Reading a minibinder's interface with a Vibrio histidine kinase

The surface this binder covers is a largely helical face of a signal transduction histidine kinase from Vibrio, where nonpolar side chains lie among polar and charged ones. The target chain may represent just one domain of the protein. The binder, a 71-residue miniprotein, meets it mainly through its first and third helices.

Target sequence: MHDPIHDLDAAEWIDETIIQQVIHDTDISIMPMLLTSYIEESQIRLQHIEKAIQLTDHAALEFELHTLGSASLALGNRHLSRCAREMERHCQKQQWNEATALYPKLVRIAHWSLIASQERLELGFEV

Starting binder sequence: SRRRRRRDGDDDEEDRRKARKLAKVVMRIAGRNRDIDEDDVTRRLLALYDAGTMPFGAIVFFLADKLLPRR

Folding the sequences together gives this model.
């Protein structure tokens, strides 16, 4: 299935430079657990975002987007971080319709970002 | 002998080592320009891990949530 959003810069679905910086700060043996947890927590956070939109819980939406934007950048998911931060910016300006309108895009970007993260995990860290 | 039972002590030291490394990840998420004490984050990670409520990976994101500035 072709998704045009998947054609975005391949290096930014998961940025290897950021991954190597994390490895440097920690060590390679931590990365499987860290990436596994990141993928699981991001999926849960996306569910929380959807629920916040459904319930019109603006404070929860803004908080979840802020956290997703920061966590995804730290793990090299640059496209996901950029989208979450765009949505968060609209929340900060109380532009709730604009934020909500971006949710379908966020879901698509998250789909490819977490697939890239899973593929990186499966590639392994033993070099 | 007590030295051969170091697997319990090795597990504790391994957990402390992991917590120190994972605290660096928490701080990457929360922002390096905040006045956040890495040793305090490490202690919080270990306390939550010892409480047995969640694995280390989940604790990273839980603590990052608590430390992220609200805008």
């Amino acid at each position: 299935m072709h998704d045009p959003i998947h054609d975005l810069d391949a290096a930014e679905w998961i940025d290897e430079t950021i991954i190597q910086q994390v490895i440097h700060d920690t060590d390679i043996s931590i990365m499987p657990m860290l990436l596994t947890s990141y993928i699981e927590e991001s999926q849960i956070r996306l569910q929380h975002i959807e629920k916040a939109i459904q319930l019109t819980d603006h404070a929860a939406l803004e908080f979840e987007l802020h956290t997703l934007g920061s966590a995804s950048l730290a793990l090299g998911n640059r496209h996901l971080s950029r989208c979450a931060r765009e949505m968060e910016r609209h929340c900060q300006k109380q532009q709730w319709n604009e934020a909500t309108a971006l949710y379908p895009k966020l879901v698509r970007i998250a789909h490819w970002s977490l697939i890239a993260s899973q593929e990186r995990l499966e590639l392994g860290f033993e070099v | 002998s007590r030295r051969r039972r170091r697997r319990d002590g090795d597990d504790d030291e391994e957990d402390r080592r992991k917590a120190r490394k994972l605290a660096k990840v928490v701080m990457r998420i929360a922002g390096r320009n905040r006045d956040i004490d890495e040793d305090d984050v490490t202690r919080r990670l270990l306390a939550l891990y010892d409480a047995g409520t969640m694995p280390f990976g989940a604790i990273v994101f839980f603590l990052a949530d608590k430390l992220l500035p609200r805008r």

All structures and outcomes here come from computer prediction, and none was measured in a laboratory. Each round makes an edit to the binder and compares the result with the parent sequence, meaning the best design up to that point.

1. What does Arg28Gln do in the binder's first helix? Predicted affinity is lower. Arginine forms a salt bridge with target Asp25 and rests against target Val22, whereas glutamine only grazes target Ser70 and Ala74. New hydrogen bonds involving backbone atoms appear elsewhere, but binder Lys21, Leu22 and Lys24 each give up a contact. The lost charge pair probably matters, and the edit is dropped.

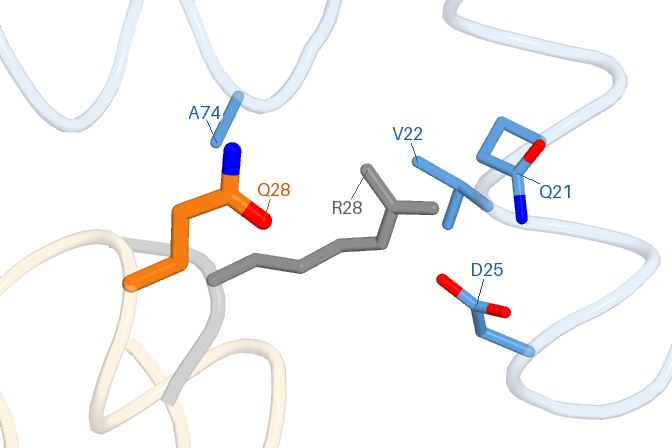
Arg28Gln with target Gln21, Val22, Asp25 and Ala74; in the close-ups, the old side chain is gray, the new one orange and target residues blue. These views use one predicted model apiece and draw its polar contacts as dashes; some don't hold up in repeat predictions, and the text doesn't count them.

2. How does the binder respond to Asn33Asp in a loop? Predicted binding is essentially unchanged. Neither residue keeps a steady contact with the target, so the added negative charge apparently has nothing there to attract or repel. The parent sequence stays as it is.

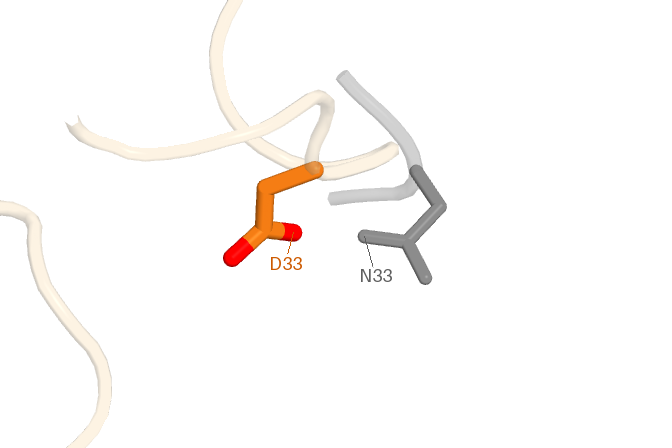
Asn33Asp, with the old binder laid onto the new pose and no target residue near enough to draw.

3. What follows from Gly57Ile in the third helix? Predicted binding is sharply reduced. Glycine just brushes target Met33 and Ser37, and with isoleucine the binder can no longer be placed with confidence. The helix may pass too close to the target here to admit a bulky, branched side chain. Glycine stays.

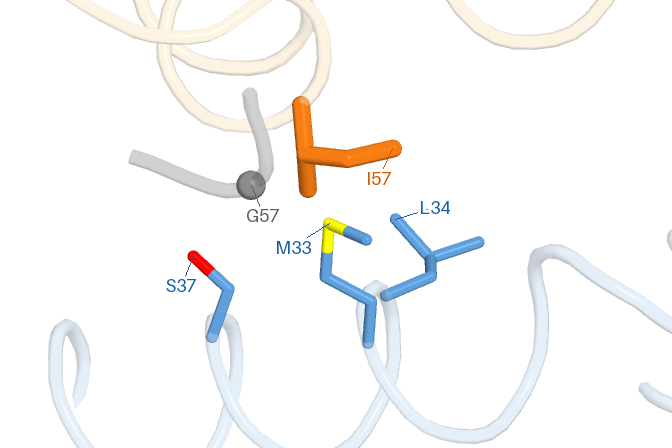
Gly57Ile with target Met33, Leu34 and Ser37.

4. Does Lys18Arg, in the first helix, make a difference? Predicted affinity stays about level. Lysine lightly touches target Ile30 and Met33, while arginine settles more firmly against Met33. Both offer a long chain with a positive tip, which may make them interchangeable here. The edit is not adopted.

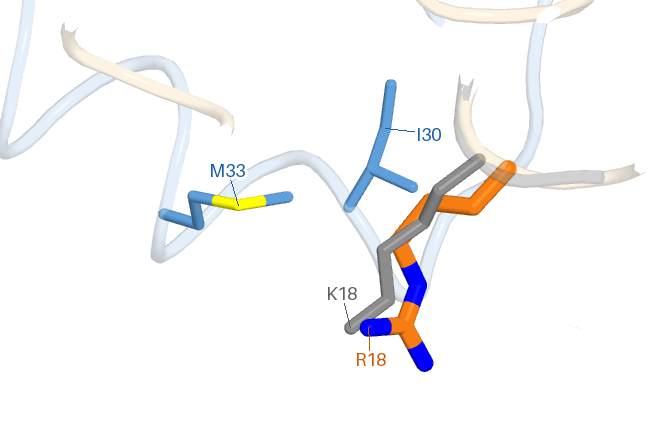
Lys18Arg with target Ile30 and Met33.

5. What happens with Phe61Val in the third helix? Predicted affinity is far lower. The phenylalanine ring nestles among target Leu34, Ser37, Tyr38, Glu41 and Ala71, and the valine variant has no reliable modelled position. Valine is also nonpolar, but it is probably too short to fill the space between these target helices. The parent sequence keeps its ring.

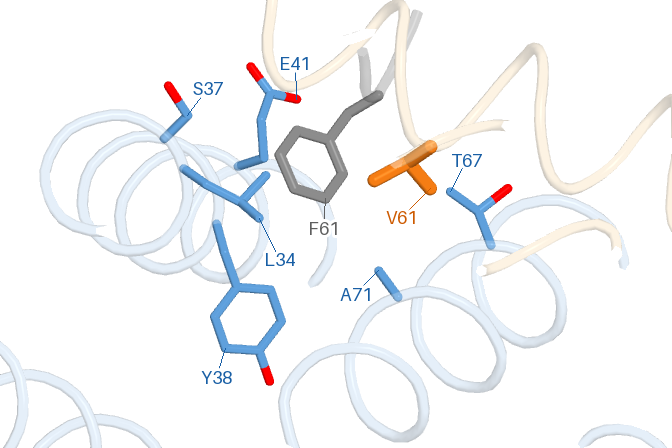
Phe61Val with target Leu34, Ser37, Tyr38, Glu41, Thr67 and Ala71.

6. How does Lys24Tyr fare in the first helix? It reduces predicted binding. Lysine lies against target Asp25, while tyrosine only skims Asp25 and Thr26, and binder Leu68 also loses touch with target His66. A flexible, positive side chain seems to suit this acidic neighbor better than a neutral ring does. Lysine is retained.

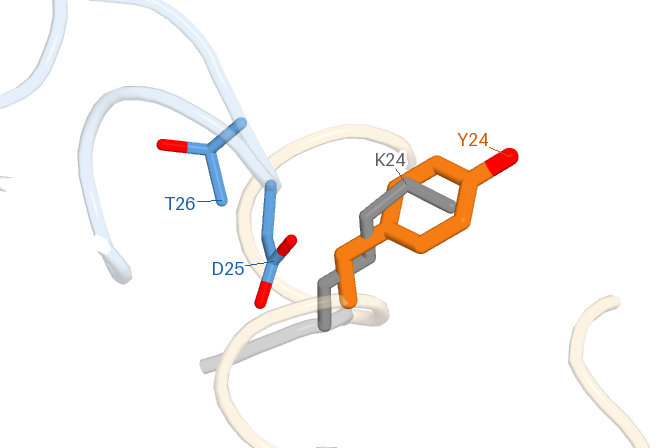
Lys24Tyr with target Asp25 and Thr26.

7. What is the effect of Leu68Arg in the third helix? The predicted affinity is lower. Leucine sits against target His66, Thr67 and Ser70; arginine keeps His66 but trades the others for Phe63. Binder Asp65 gains a hydrogen bond to target Thr67, while binder Lys24 leaves target Asp25. Compact leucine probably fits this shallow-looking patch better than a long, charged chain, and it remains in place.

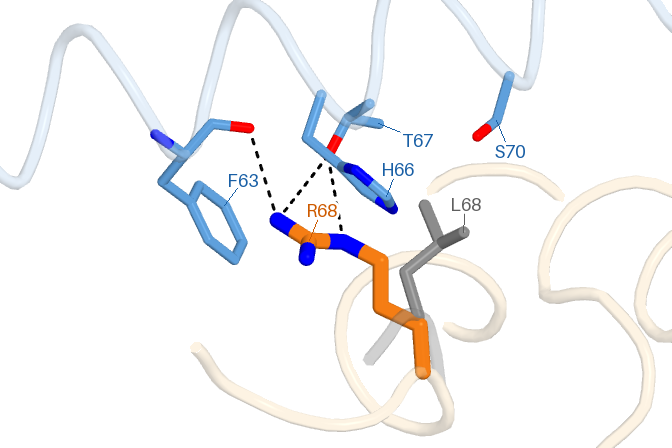
Leu68Arg with target Phe63, His66, Thr67 and Ser70.

8. What comes of Thr53Glu in a binder loop? Predicted binding hardly moves. The position makes no lasting contact with the target as either threonine or glutamate, which likely explains why the extra length and charge go unnoticed. The edit is left out.

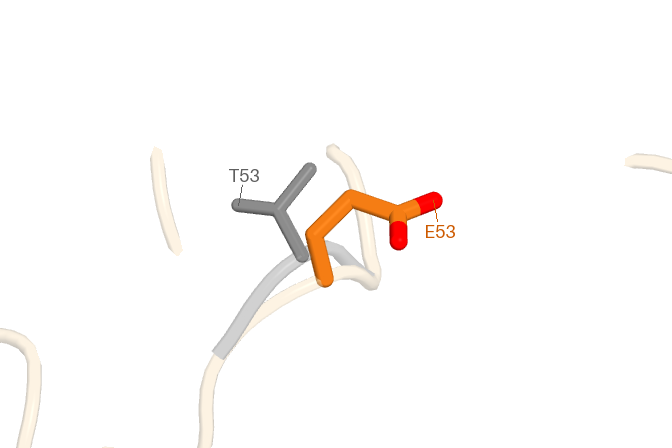
Thr53Glu, with no target residue close enough to be shown.

9. Where does Phe56Asp, in the third helix, leave the design? Predicted affinity is about the same. Both side chains merely graze target Met33. Elsewhere, binder Arg71 gains a salt bridge with target Glu62, and binder Leu68 loses contact with target Ser70. Unlike binder Phe61, this ring seems to contribute little to the interface. The parent sequence is kept.

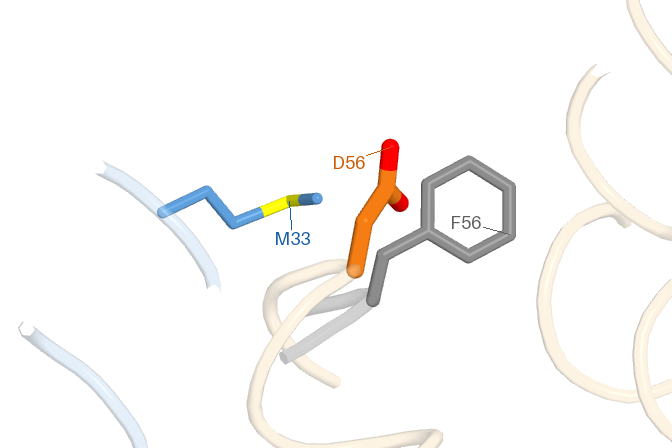
Phe56Asp with target Met33.

10. What does Leu22Gly do in the first helix? Predicted binding is greatly reduced. Leucine presses against the nonpolar side chains of target Ile30 and Met33, and with glycine no dependable complex emerges. Removing the side chain presumably empties a hydrophobic contact, and glycine's flexibility may also loosen the helix. The edit is discarded.

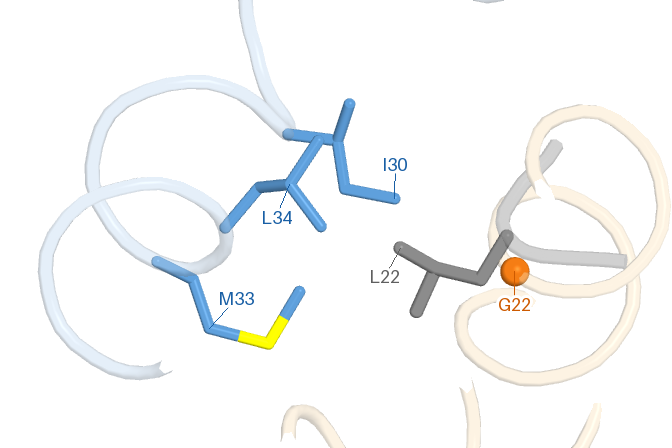
Leu22Gly with target Ile30, Met33 and Leu34.

11. How does Leu22Val compare with the parent sequence? Its predicted affinity is much lower. Leucine's contacts with target Ile30 and Met33 give way to an uncertain docking position. Nonpolar character alone seems insufficient: valine is shorter and branches right beside the backbone, so it may not reach the same surface. Leucine stays.

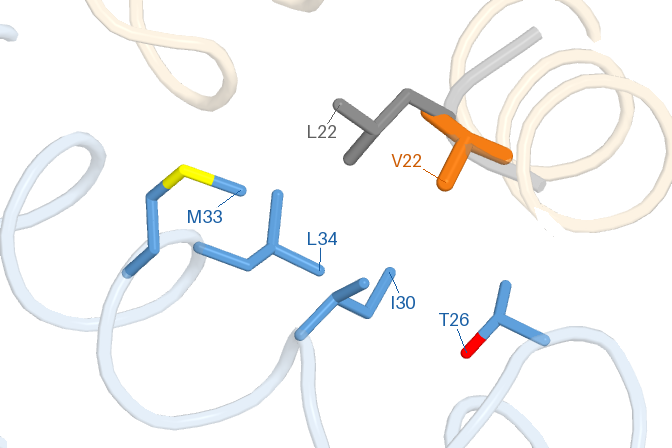
Leu22Val with target Thr26, Ile30, Met33 and Leu34.

12. What does Lys24Arg bring to the first helix? Predicted binding is effectively unchanged. Where lysine leans on target Asp25, arginine donates a hydrogen bond to that residue's backbone. Together with round 6, this suggests that either long, positive side chain serves here. The edit is not carried forward.

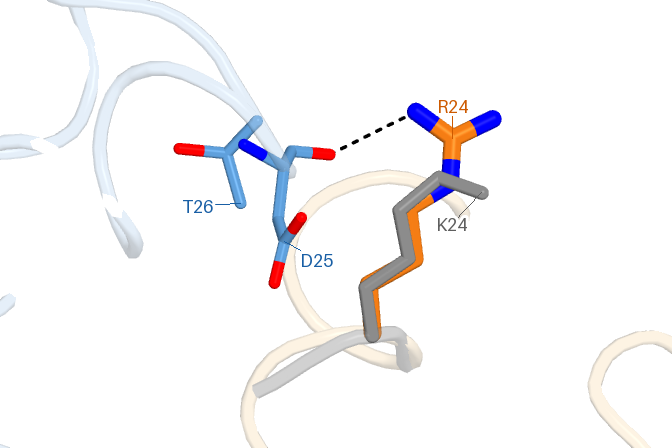
Lys24Arg with target Asp25 and Thr26.

13. What is the result of Leu22Ile? Predicted affinity is again far lower. Isoleucine has the same atoms as leucine, yet the fit against target Ile30 and Met33 is replaced by a complex too uncertain to interpret. Glycine, valine and isoleucine all differ from leucine in shape and favor helices less, so either property could explain the series. Leucine is kept.

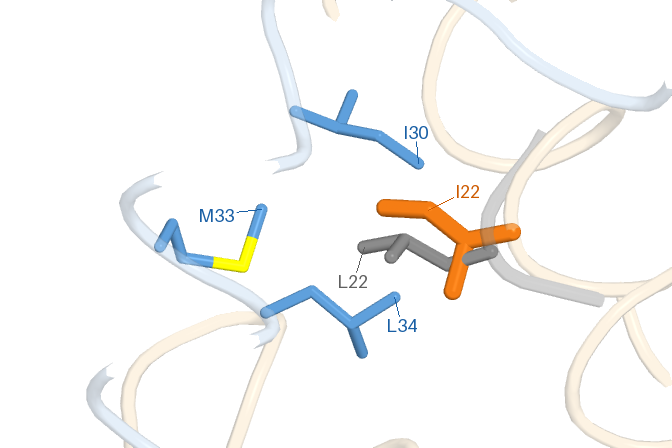
Leu22Ile with target Ile30, Met33 and Leu34.

14. What happens with Pro69Leu at the end of the third helix? Predicted binding is improved. Proline's backbone makes a hydrogen bond to target His66, whereas leucine lays its side chain against target Phe63. Covering that aromatic ring with a nonpolar group is plausibly worth more than the hydrogen bond, and leucine may also steady the helix end. This variant becomes the parent sequence.

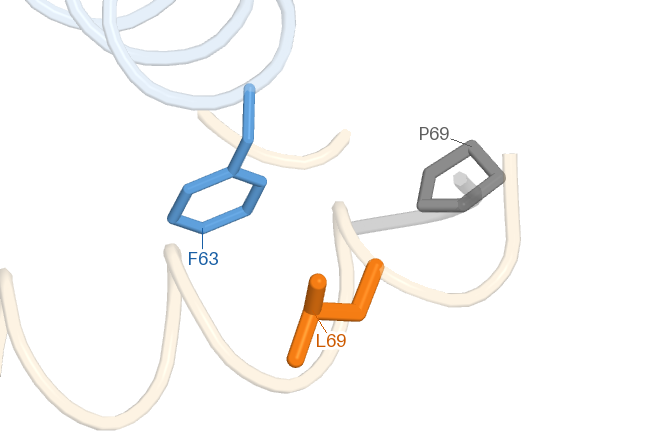
Pro69Leu with target Phe63, the old binder laid onto the new pose.

15. With Leu69 in place, what does Phe61Val do? Predicted binding is severely reduced, as in round 5. Without the ring among target Leu34, Ser37, Tyr38, Glu41 and Ala71, the binder again finds no convincing placement. The new contact at the helix end apparently cannot substitute for this central one, so Phe61 remains.

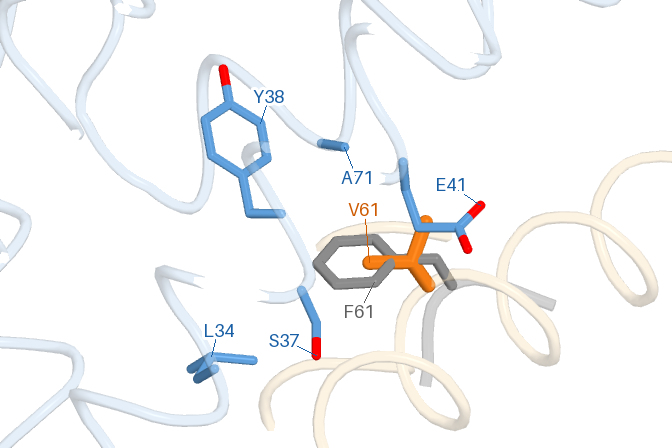
Phe61Val with target Leu34, Ser37, Tyr38, Glu41 and Ala71.

16. What follows from Asp65Arg in the third helix? Predicted affinity is higher. Aspartate forms a salt bridge with target Arg45. Arginine instead pairs with target Glu64, hydrogen-bonds to Thr67 and lies along Arg45, Phe63 and Thr67. These gains seem to outweigh both the like charge of nearby Arg45 and the contact that binder Leu68 loses with target Thr67. The edit joins Leu69 in the parent sequence.

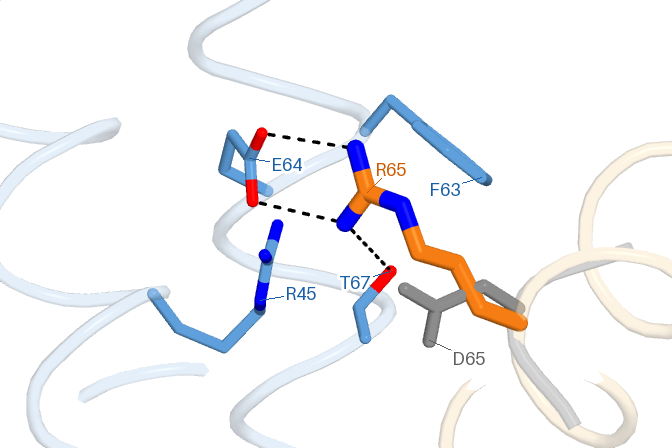
Asp65Arg with target Arg45, Phe63, Glu64 and Thr67.

17. How does Lys24Tyr fare alongside Leu69 and Arg65? Predicted binding is strongly reduced. Lysine contacts target Asp25, and tyrosine now rests against both Asp25 and Thr26, while binder Lys21 loses target Ile30. As in round 6, giving up a positive charge beside an acidic residue may be the cost, though the contacts do not explain why the drop is so large. Lysine stays.

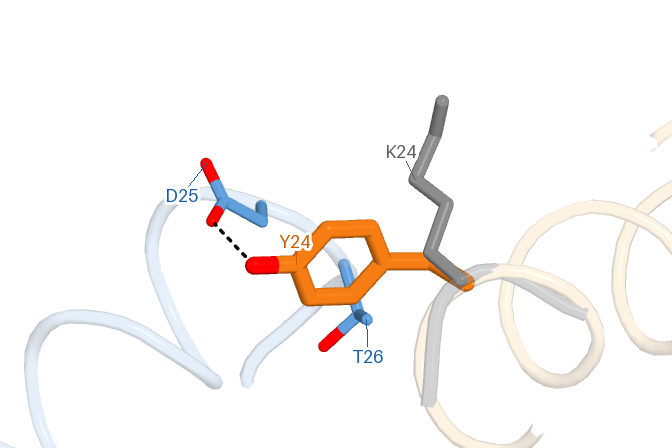
Lys24Tyr with target Asp25 and Thr26.

18. What does Val60Lys do in the third helix? It leaves predicted affinity much lower. Valine has only a glancing contact with target Leu34, yet the lysine variant cannot be docked with confidence. So light a contact hardly accounts for this; a charge may be unwelcome beside the hydrophobic patch, or may disturb the binder's own fold. Valine is retained.

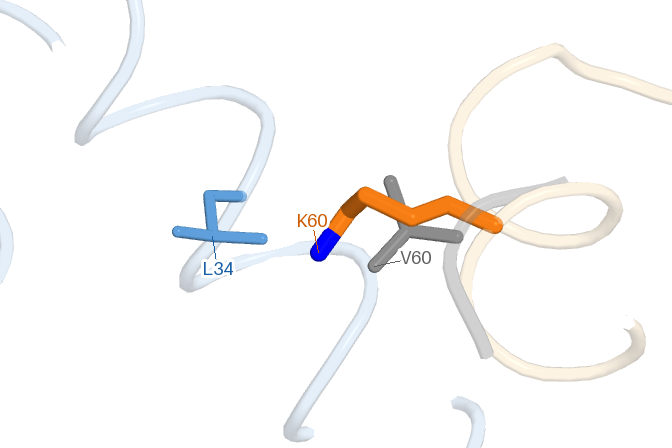
Val60Lys with target Leu34, the variant laid onto the earlier design's pose.

19. What comes of Ile29Asn in the first helix? Predicted binding is heavily reduced. Isoleucine covers target Ser70, Ala71 and Ala74, and asparagine yields no trustworthy bound structure. These small residues form a mostly nonpolar surface, where an amide would probably shed water without finding enough hydrogen-bonding partners. The edit is set aside.

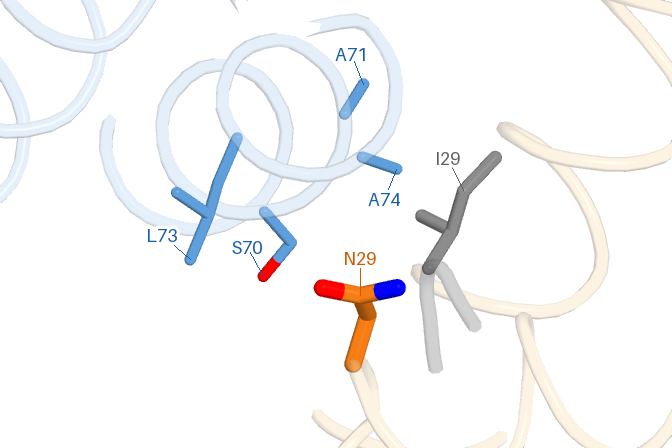
Ile29Asn with target Ser70, Ala71, Leu73 and Ala74.

The best design overall is the one from round 16, carrying Pro69Leu + Asp65Arg. Its predicted affinity is far higher than that of the starting binder, and its interface is modelled with confidence.

Final binder sequence: SRRRRRRDGDDDEEDRRKARKLAKVVMRIAGRNRDIDEDDVTRRLLALYDAGTMPFGAIVFFLARKLLLRR

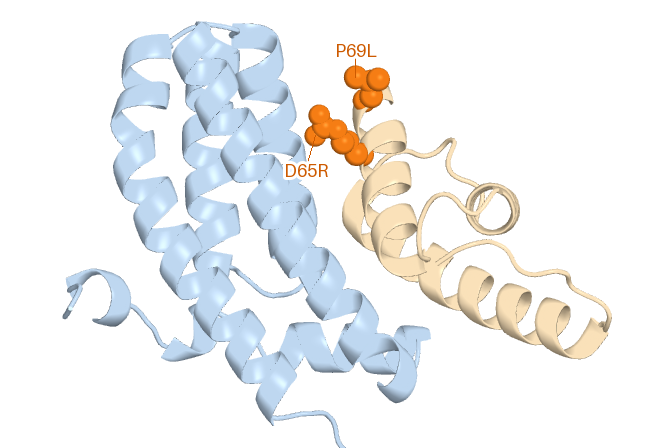
The final complex, with the target pale blue, the binder pale orange and the side chains that differ from the start shown as orange spheres.

What the predictions favor on this target is, first, a closely fitted nonpolar center. Binder position 61 needs a large side chain such as phenylalanine, which in the final model meets target Leu34, Ser37, Tyr38, Glu41, Ala71 and Leu75. Position 22 prefers leucine, near target Met33, over even its close relatives, and position 29 suits isoleucine against target Ser70, Ala71 and Ala74. Binder Val25 also contacts target Leu34, but is untested.

Around that center, the predictions favor long, positive side chains near target Asp25: arginine at binder position 28, and lysine or arginine at 24. In the third helix they favor arginine at 65, reaching target Glu64 and Thr67, leucine at 68 against target His66 and Ser70, and leucine at 69 against target Phe63. Binder positions 18, 33, 53 and 56 tolerate the substitutions tried, without a predicted gain.

The changes to avoid, by the same predictions, are shrinking binder Phe61, reshaping Leu22, making Ile29 polar, adding bulk at Gly57, putting a positive charge at 60 or 68, and removing the one at 24 or 28.